# Replacements in a minibinder for NADH-quinone oxidoreductase subunit C

The target is bacterial NADH-quinone oxidoreductase subunit C.

Target sequence: MDPEGLVNKIKKKLPEAVVGTARFRGETTVQIRLEDILPVCRFLRDEPDCAFDYLVDLCGVDHLPREPRFEVVYHLRSMKTKDLLRLKVSVPGSSPRISSVFSVWKAADWMEREVFDLFGITFEDHPDLRRILLTPEWEGYPLRKDYPLRGKEETP

Starting binder sequence: DEELRRIVRGYTRSELLRMIRSIHRVLDELEARGVGRELARHLSETLPIVKRMFRIFLEERREEAAAQ

Co-folded model of the target and the binder:
Amino acid sequence: MDPEGLVNKIKKKLPEAVVGTARFRGETTVQIRLEDILPVCRFLRDEPDCAFDYLVDLCGVDHLPREPRFEVVYHLRSMKTKDLLRLKVSVPGSSPRISSVFSVWKAADWMEREVFDLFGITFEDHPDLRRILLTPEWEGYPLRKDYPLRGKEETP
Amino acid sequence: DEELRRIVRGYTRSELLRMIRSIHRVLDELEARGVGRELARHLSETLPIVKRMFRIFLEERREEAAAQ
């Protein structure tokens, strides 16, 4: 499916979900409204002409000093159509929270835990959101641009 | 190795692989920024343990397949 057709399908199903689009070197990027990421992902997996059944990667970005500070980036592939799609969702710096997409792709389980552990972005309705590398007692998130916090060095 | 084998049974393949990747990524970032030396030391000591856990995981999966 061409990129314009894909974006239009998303807009038709979820009219306010698409905040922006971009295309670079043949890769389409769609910016999705924070509250719509889960229903968009569900649509992209289930729609027969899209069939994005493979979550290739899920990662966080810290854009400090910009607000919204955080971004969650999804790399999707359809094994049926061979299409690639990147989704981006801006997340506020205060109380950063986003819906889990574990219910769409089980591969999101650990990817979301990795982002939580390293950036401190909470994934709502994740079945077991806990740190992977650091102990629960560890203060701070090592991939945040302001890590470590002033006057503290955390131990595991 | 029996203690590690018991611990490994609580993990999936993808969990162990992502853990190894995450440790490398964090170590690289901490080094590039010149911060978090205590965390970097801890993760450098943890990495070989997780790699050993992954090897044990693979051995157990081979043993299970051979028994079936």

All structures and outcomes here come from computation, and none has been measured.

## E29Q

Problem: Binder Glu29, in helix 2, rests against target Leu143. What happens when it becomes glutamine?

Solution: The predicted effect is negative, so the starting design stays. The variant cannot be placed reliably on the target, leaving no contacts to explain why a neutral amide fares worse than the acid.

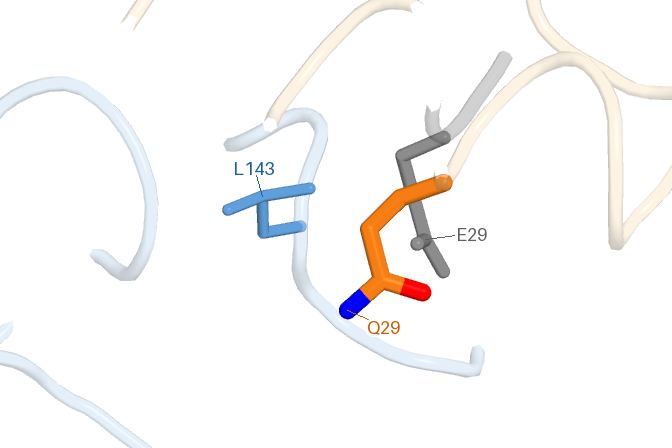
E29Q beside target Leu143, with the old side chain gray, the new one orange and the target blue. Here and below, any dashes link polar atoms that lie close in one sampled model; only those that persist from model to model count as bonds in the text.

## R25N

Problem: Binder Arg25, a helical turn earlier, also touches target Leu143. Can asparagine take its place?

Solution: This variant is a far poorer predicted binder and is dropped. Its placement is uncertain, but asparagine may be too short to supply the contact that arginine's long chain makes.

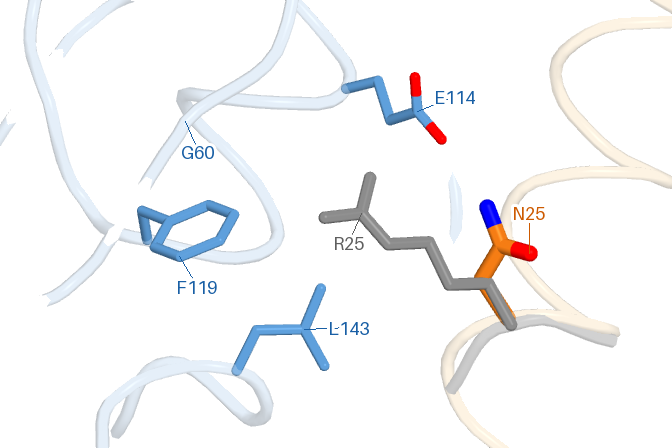
R25N, overlaid on the earlier design's pose, with target Gly60, Glu114, Phe119 and Leu143.

## E15Q and T46K

Problem: Binder Glu15 in helix 2 lies against target Trp110, while binder Thr46 in helix 3 has no lasting target contact. What do glutamine at 15 and lysine at 46 do together?

Solution: They are predicted to boost binding greatly, and both are carried forward. Gln15 still touches Trp110, Lys46 reaches target Leu133, and binder Arg18 gains packing against target Glu114. Lysine's longer hydrocarbon stem or the more positive net charge may help, but neither replacement can be credited alone.

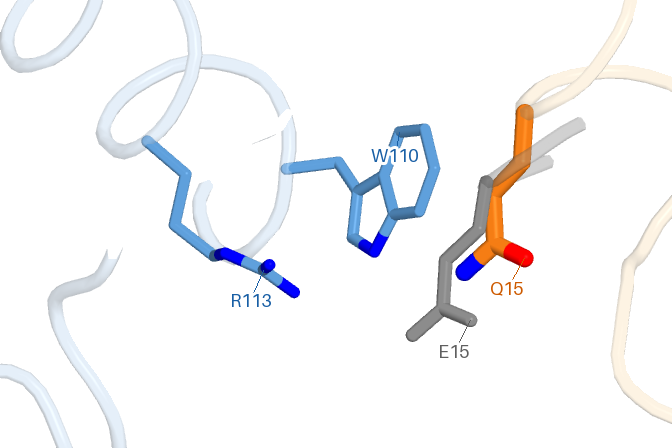
E15Q with target Trp110 and Arg113.

## L30T

Problem: In helix 2, binder Leu30 leans on target Tyr147. How does threonine compare?

Solution: It is predicted to destabilize the complex severely, so leucine stays. Thr30 holds no consistent contact, probably because it is too short and polar to cover the aromatic ring. Binder residues 22, 26 and 35 also lose packing, and new hydrogen bonds from binder Arg33 and His42 to the target backbone apparently do not compensate.

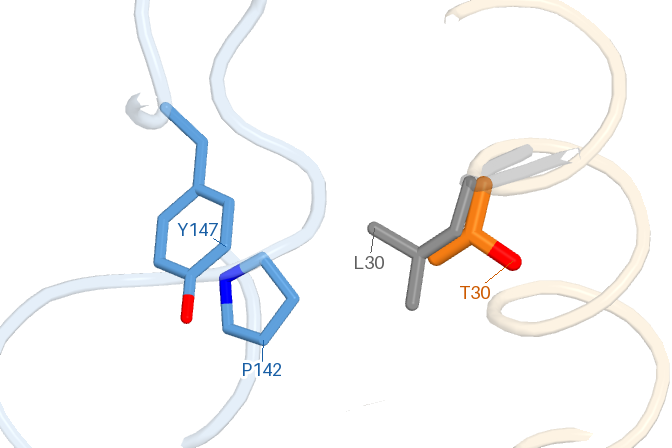
L30T with target Pro142 and Tyr147.

## R18A

Problem: Binder Arg18 in helix 2 forms salt bridges with target Asp57 and Glu114 and presses against target Met111. What follows from trimming it to alanine?

Solution: A much weaker binder is expected, and Arg18 is retained. No dependable arrangement of the complex emerges. A methyl group cannot pair with either acid, which likely contributes to the loss.

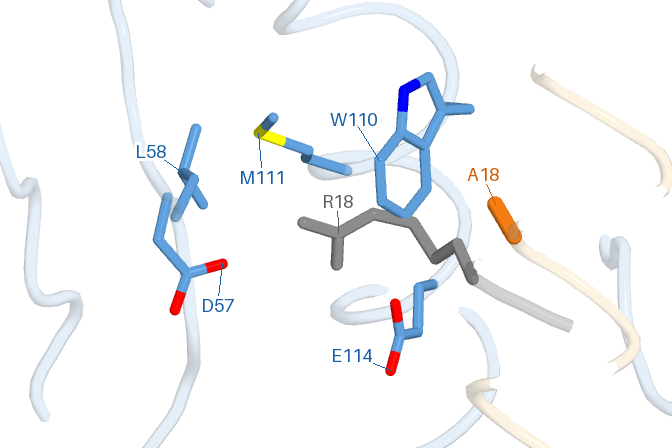
R18A with target Asp57, Trp110, Met111 and Glu114.

## R33W

Problem: Binder Arg33, late in helix 2, makes hydrogen bonds to the backbone of target Arg144, Lys145 and Tyr147 and lies along Lys145. How does tryptophan fare here?

Solution: The predicted effect is strongly negative, and the variant, whose position on the target is unresolved, is discarded. Arginine's guanidinium group can donate hydrogen bonds to several backbone carbonyls at once, a pattern that a rigid indole probably cannot reproduce.

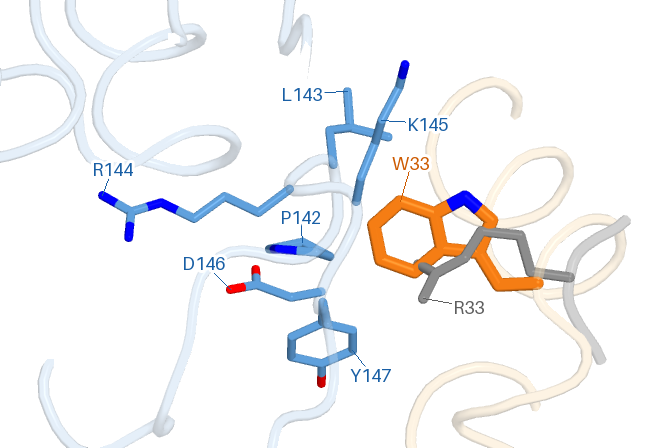
R33W, overlaid on the earlier design's pose, with target residues Pro142 through Tyr147.

## Q15M and R25V

Problem: Binder Gln15 contacts target Trp110, and binder Arg25 contacts target Leu143. What if they become methionine and valine, both nonpolar?

Solution: The pair is predicted to diminish binding sharply and is not kept. Each new side chain touches its predecessor's partner. However, Trp110 trades contact with binder Tyr11 and Met19 for binder Ser14 and Arg18, and binder Ser22 leaves target Leu133. This rearrangement may be the cost, though it cannot be assigned to either replacement.

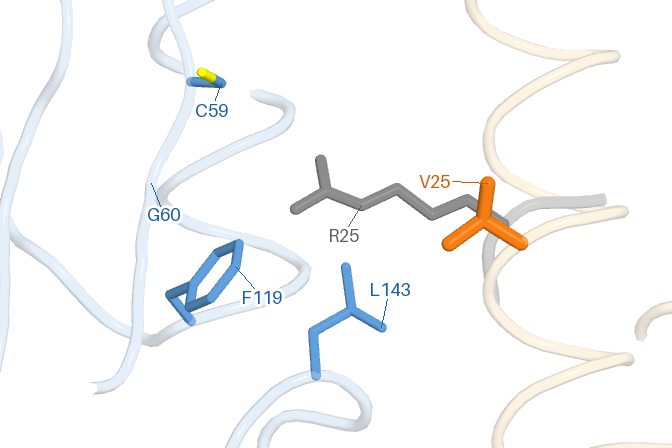
R25V with target Cys59, Gly60, Phe119 and Leu143.

## E29V

Problem: The best design so far still has Glu29 against target Leu143. What does valine do there?

Solution: The variant is a better predicted binder and becomes the best design so far. Val29 keeps the Leu143 contact, plausibly offering leucine a more suitable hydrocarbon surface. Since glutamine fares worse than glutamate, removing the charge alone seems insufficient.

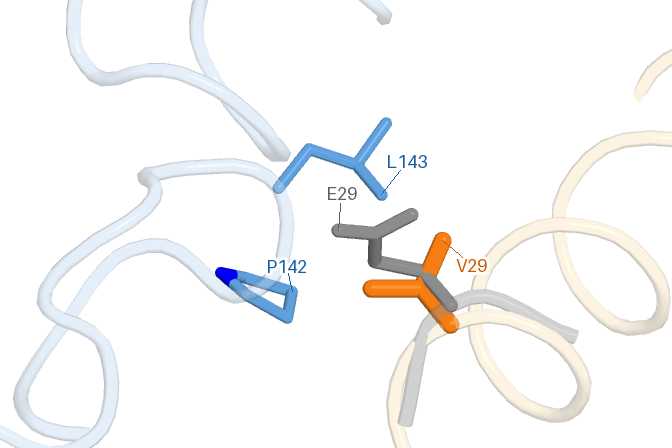
E29V with target Pro142 and Leu143.

## R18V and V29I

Problem: Binder Arg18 pairs with target Asp57 and Glu114 and touches target Trp110 and Met111, while binder Val29 meets target Leu143. What comes of valine at 18 with isoleucine at 29?

Solution: Together they are predicted to destabilize the complex greatly, so neither is adopted. Ile29 still meets Leu143, and Val18 touches Trp110 and Glu114 without salt bridges. Binder Met19 and Val26 also lose contacts. Given R18A, losing arginine is the likelier cause, although isoleucine's share is unknown.

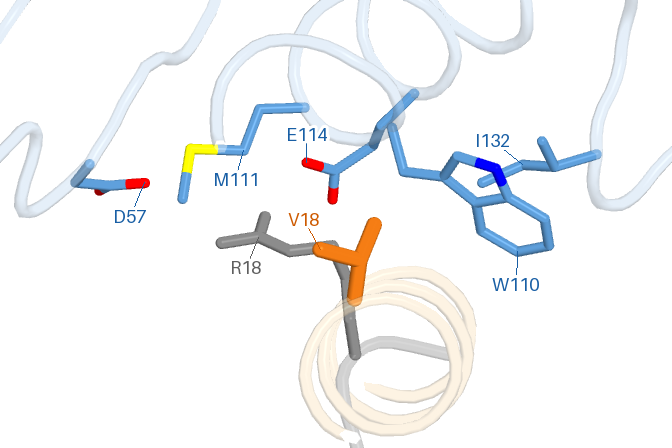
R18V with target Asp57, Trp110, Met111 and Glu114.

## G36I

Problem: Binder Gly36, in the loop between helices 2 and 3, only grazes target Tyr147 and Pro148. What is the effect of isoleucine?

Solution: The variant is expected to be a far weaker binder, and glycine remains. With no trustworthy model of the complex, the reason is conjecture: a branched side chain may crowd the target or prevent a turn that glycine allows.

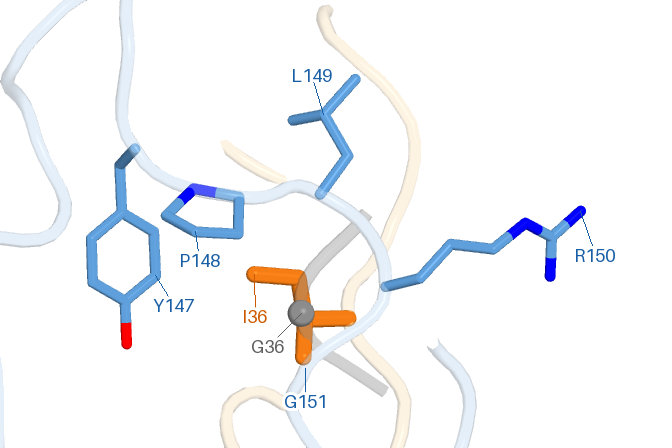
G36I with target residues Tyr147 through Gly151.

## S22A

Problem: Binder Ser22, midway along helix 2, forms a hydrogen bond with target Glu114 and touches target Leu133. What happens when alanine removes its hydroxyl?

Solution: The replacement is predicted to stabilize the complex and joins the best design so far. Ala22 sits against both Glu114 and Leu133. Alanine's preference for helices and its fit beside leucine may outweigh the lost hydrogen bond.

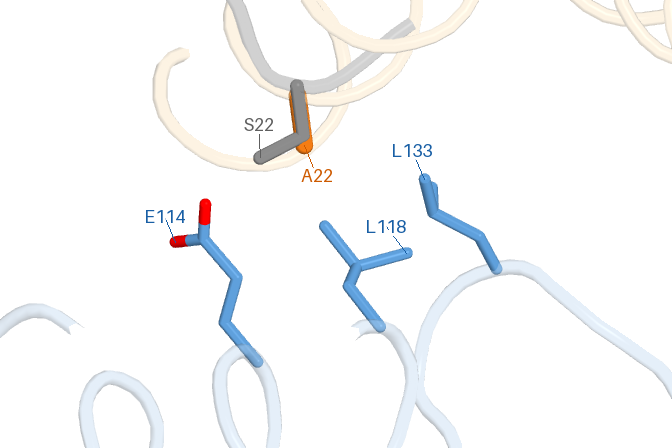
S22A with target Glu114, Leu118 and Leu133.

## I7E

Problem: Binder Ile7, in helix 1, makes no persistent contact with the target. Does switching to glutamate matter?

Solution: Predicted binding is essentially unchanged, and Ile7 stays. Glu7 does not engage the target either, which probably explains why such different chemistry is tolerated.

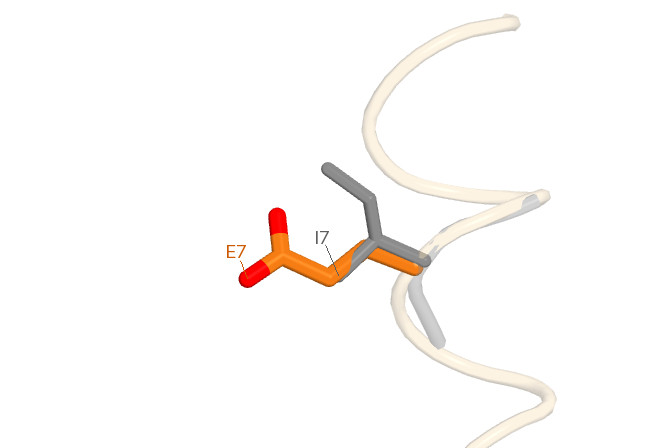
I7E, with no target residue near enough to be drawn.

## E38K

Problem: Binder Glu38, in helix 3, brushes target Trp138 and Thr155. What does reversing its charge with lysine do?

Solution: The predicted effect is about neutral, so the replacement is left out. Lys38 lies against target Glu154, but no salt bridge appears. Opposite charges may gain little here if water screens them.

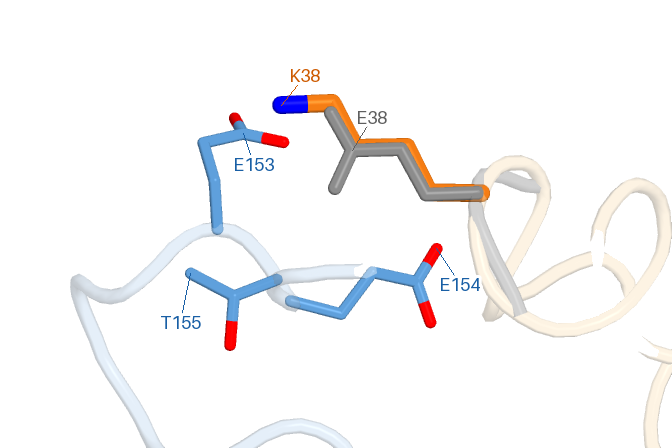
E38K with target Glu153, Glu154 and Thr155.

## H42Y

Problem: His42, in helix 3 of the best design so far, has no regular target partner. How does tyrosine perform?

Solution: The variant is expected to bind about equally well, and histidine is kept. Tyr42 reaches target Leu134 and Trp138, and the contacts do not explain why this extra packing brings no benefit.

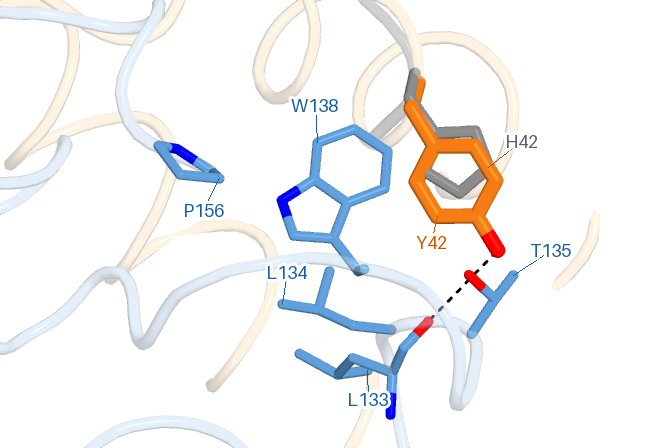
H42Y with target Leu133, Leu134, Thr135 and Trp138.

## R18Q

Problem: Binder Arg18 now touches target Trp110, Met111 and Glu114, with a salt bridge to the last. Can glutamine substitute?

Solution: Glutamine is predicted to diminish binding greatly and is rejected. Gln18 touches Trp110 and makes hydrogen bonds to its backbone and to Glu114, but the salt bridge and Met111 contact are gone. Alongside the alanine and valine variants, this suggests that the site needs arginine's charge and reach.

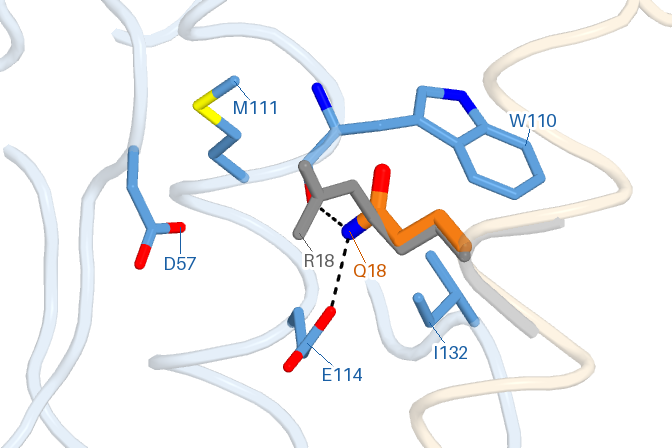
R18Q with target Asp57, Trp110, Met111 and Glu114.

## R33K and L39Q

Problem: Binder Arg33 bonds to the backbone of target Arg144, Lys145 and Tyr147, while binder Leu39 in helix 3 nestles among target Trp138, Pro142 and Tyr147. What results from lysine at 33 and glutamine at 39?

Solution: The result is a much poorer predicted binder, and both replacements are dropped. Its contacts cannot be read with confidence. Lysine lacks arginine's forked set of hydrogen bond donors, and glutamine brings an amide to a hydrophobic patch, so either or both could be responsible.

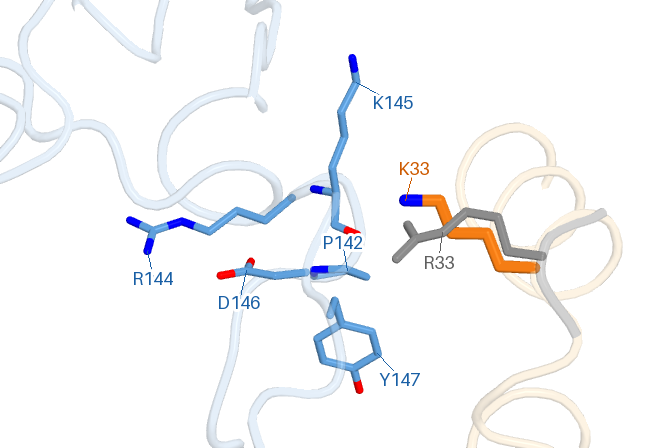
R33K, overlaid on the earlier design's pose, with target Arg144, Lys145, Asp146 and Tyr147.

## E38K and A67S

Problem: Binder Glu38 skims target Trp138 and Thr155, and binder Ala67, at the far end of helix 3, has no stable target contact. What if they become lysine and serine?

Solution: Predicted binding stays about level, and neither is carried forward. Lys38 this time rests on Trp138, while Ser67 finds no partner. Lysine's differing contacts in the two E38K variants suggest a loose, peripheral role.

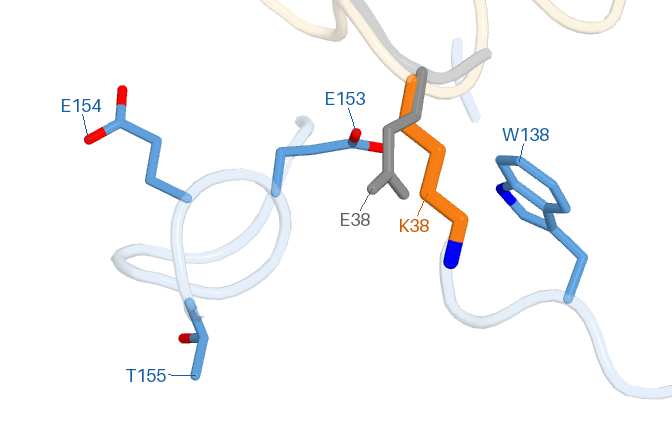
E38K with target Trp138, Glu153, Glu154 and Thr155.

## R33A

Problem: Binder Arg33 still holds the backbone of target Arg144, Lys145 and Tyr147. How does alanine compare?

Solution: The predicted effect is heavily negative, so arginine stays. The variant has no convincing placement on the target. Because both small alanine and bulky tryptophan fare badly, lost hydrogen bonds are a likelier shared cause than crowding.

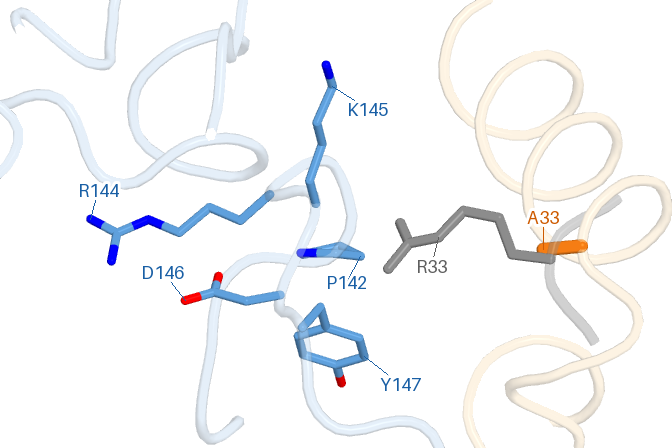
R33A with target Pro142, Arg144, Lys145, Asp146 and Tyr147.

## The design with E15Q, S22A, E29V and T46K

The best design overall carries these four replacements. It is expected to be a much stronger binder than the starting design, and its interface is modelled with confidence.

Final sequence: DEELRRIVRGYTRSQLLRMIRAIHRVLDVLEARGVGRELARHLSEKLPIVKRMFRIFLEERREEAAAQ

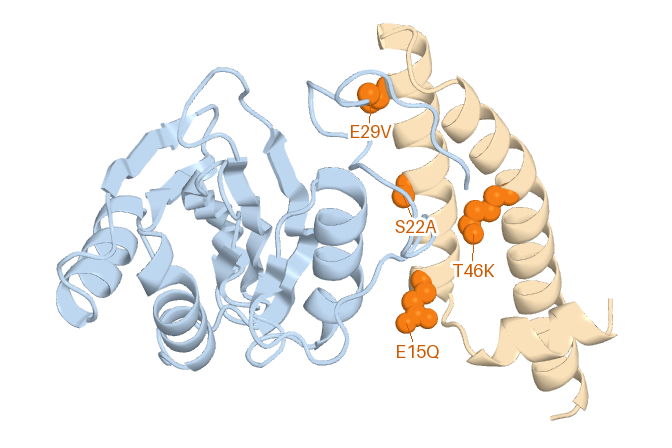
The final complex, with the target pale blue, the binder pale orange and side chains that differ from the start as orange spheres.

## What this target wants from a binder

The predictions favor an interface carried by binder helix 2 and anchored by two arginines. Arg18 pairs with target Glu114, and in some models Asp57, while Arg33 bonds to the backbone of target Arg144, Lys145 and Tyr147.

Around these anchors, they favor mostly nonpolar contact: binder Ala22 beside target Leu133, binder Val29 and the long Arg25 against target Leu143, and binder Leu30 against target Tyr147. Binder Met19, Val26 and Leu39 extend this surface, although none is varied alone. Binder Gln15 and Lys46 are favored as a pair.

The predictions argue against replacing either anchor, shortening binder residues 25 or 30 to small polar side chains, placing glutamine at 29, or putting a bulky residue in place of Gly36. The replacements tried at binder positions 7, 38, 42 and 67 make little predicted difference, even when they add contacts.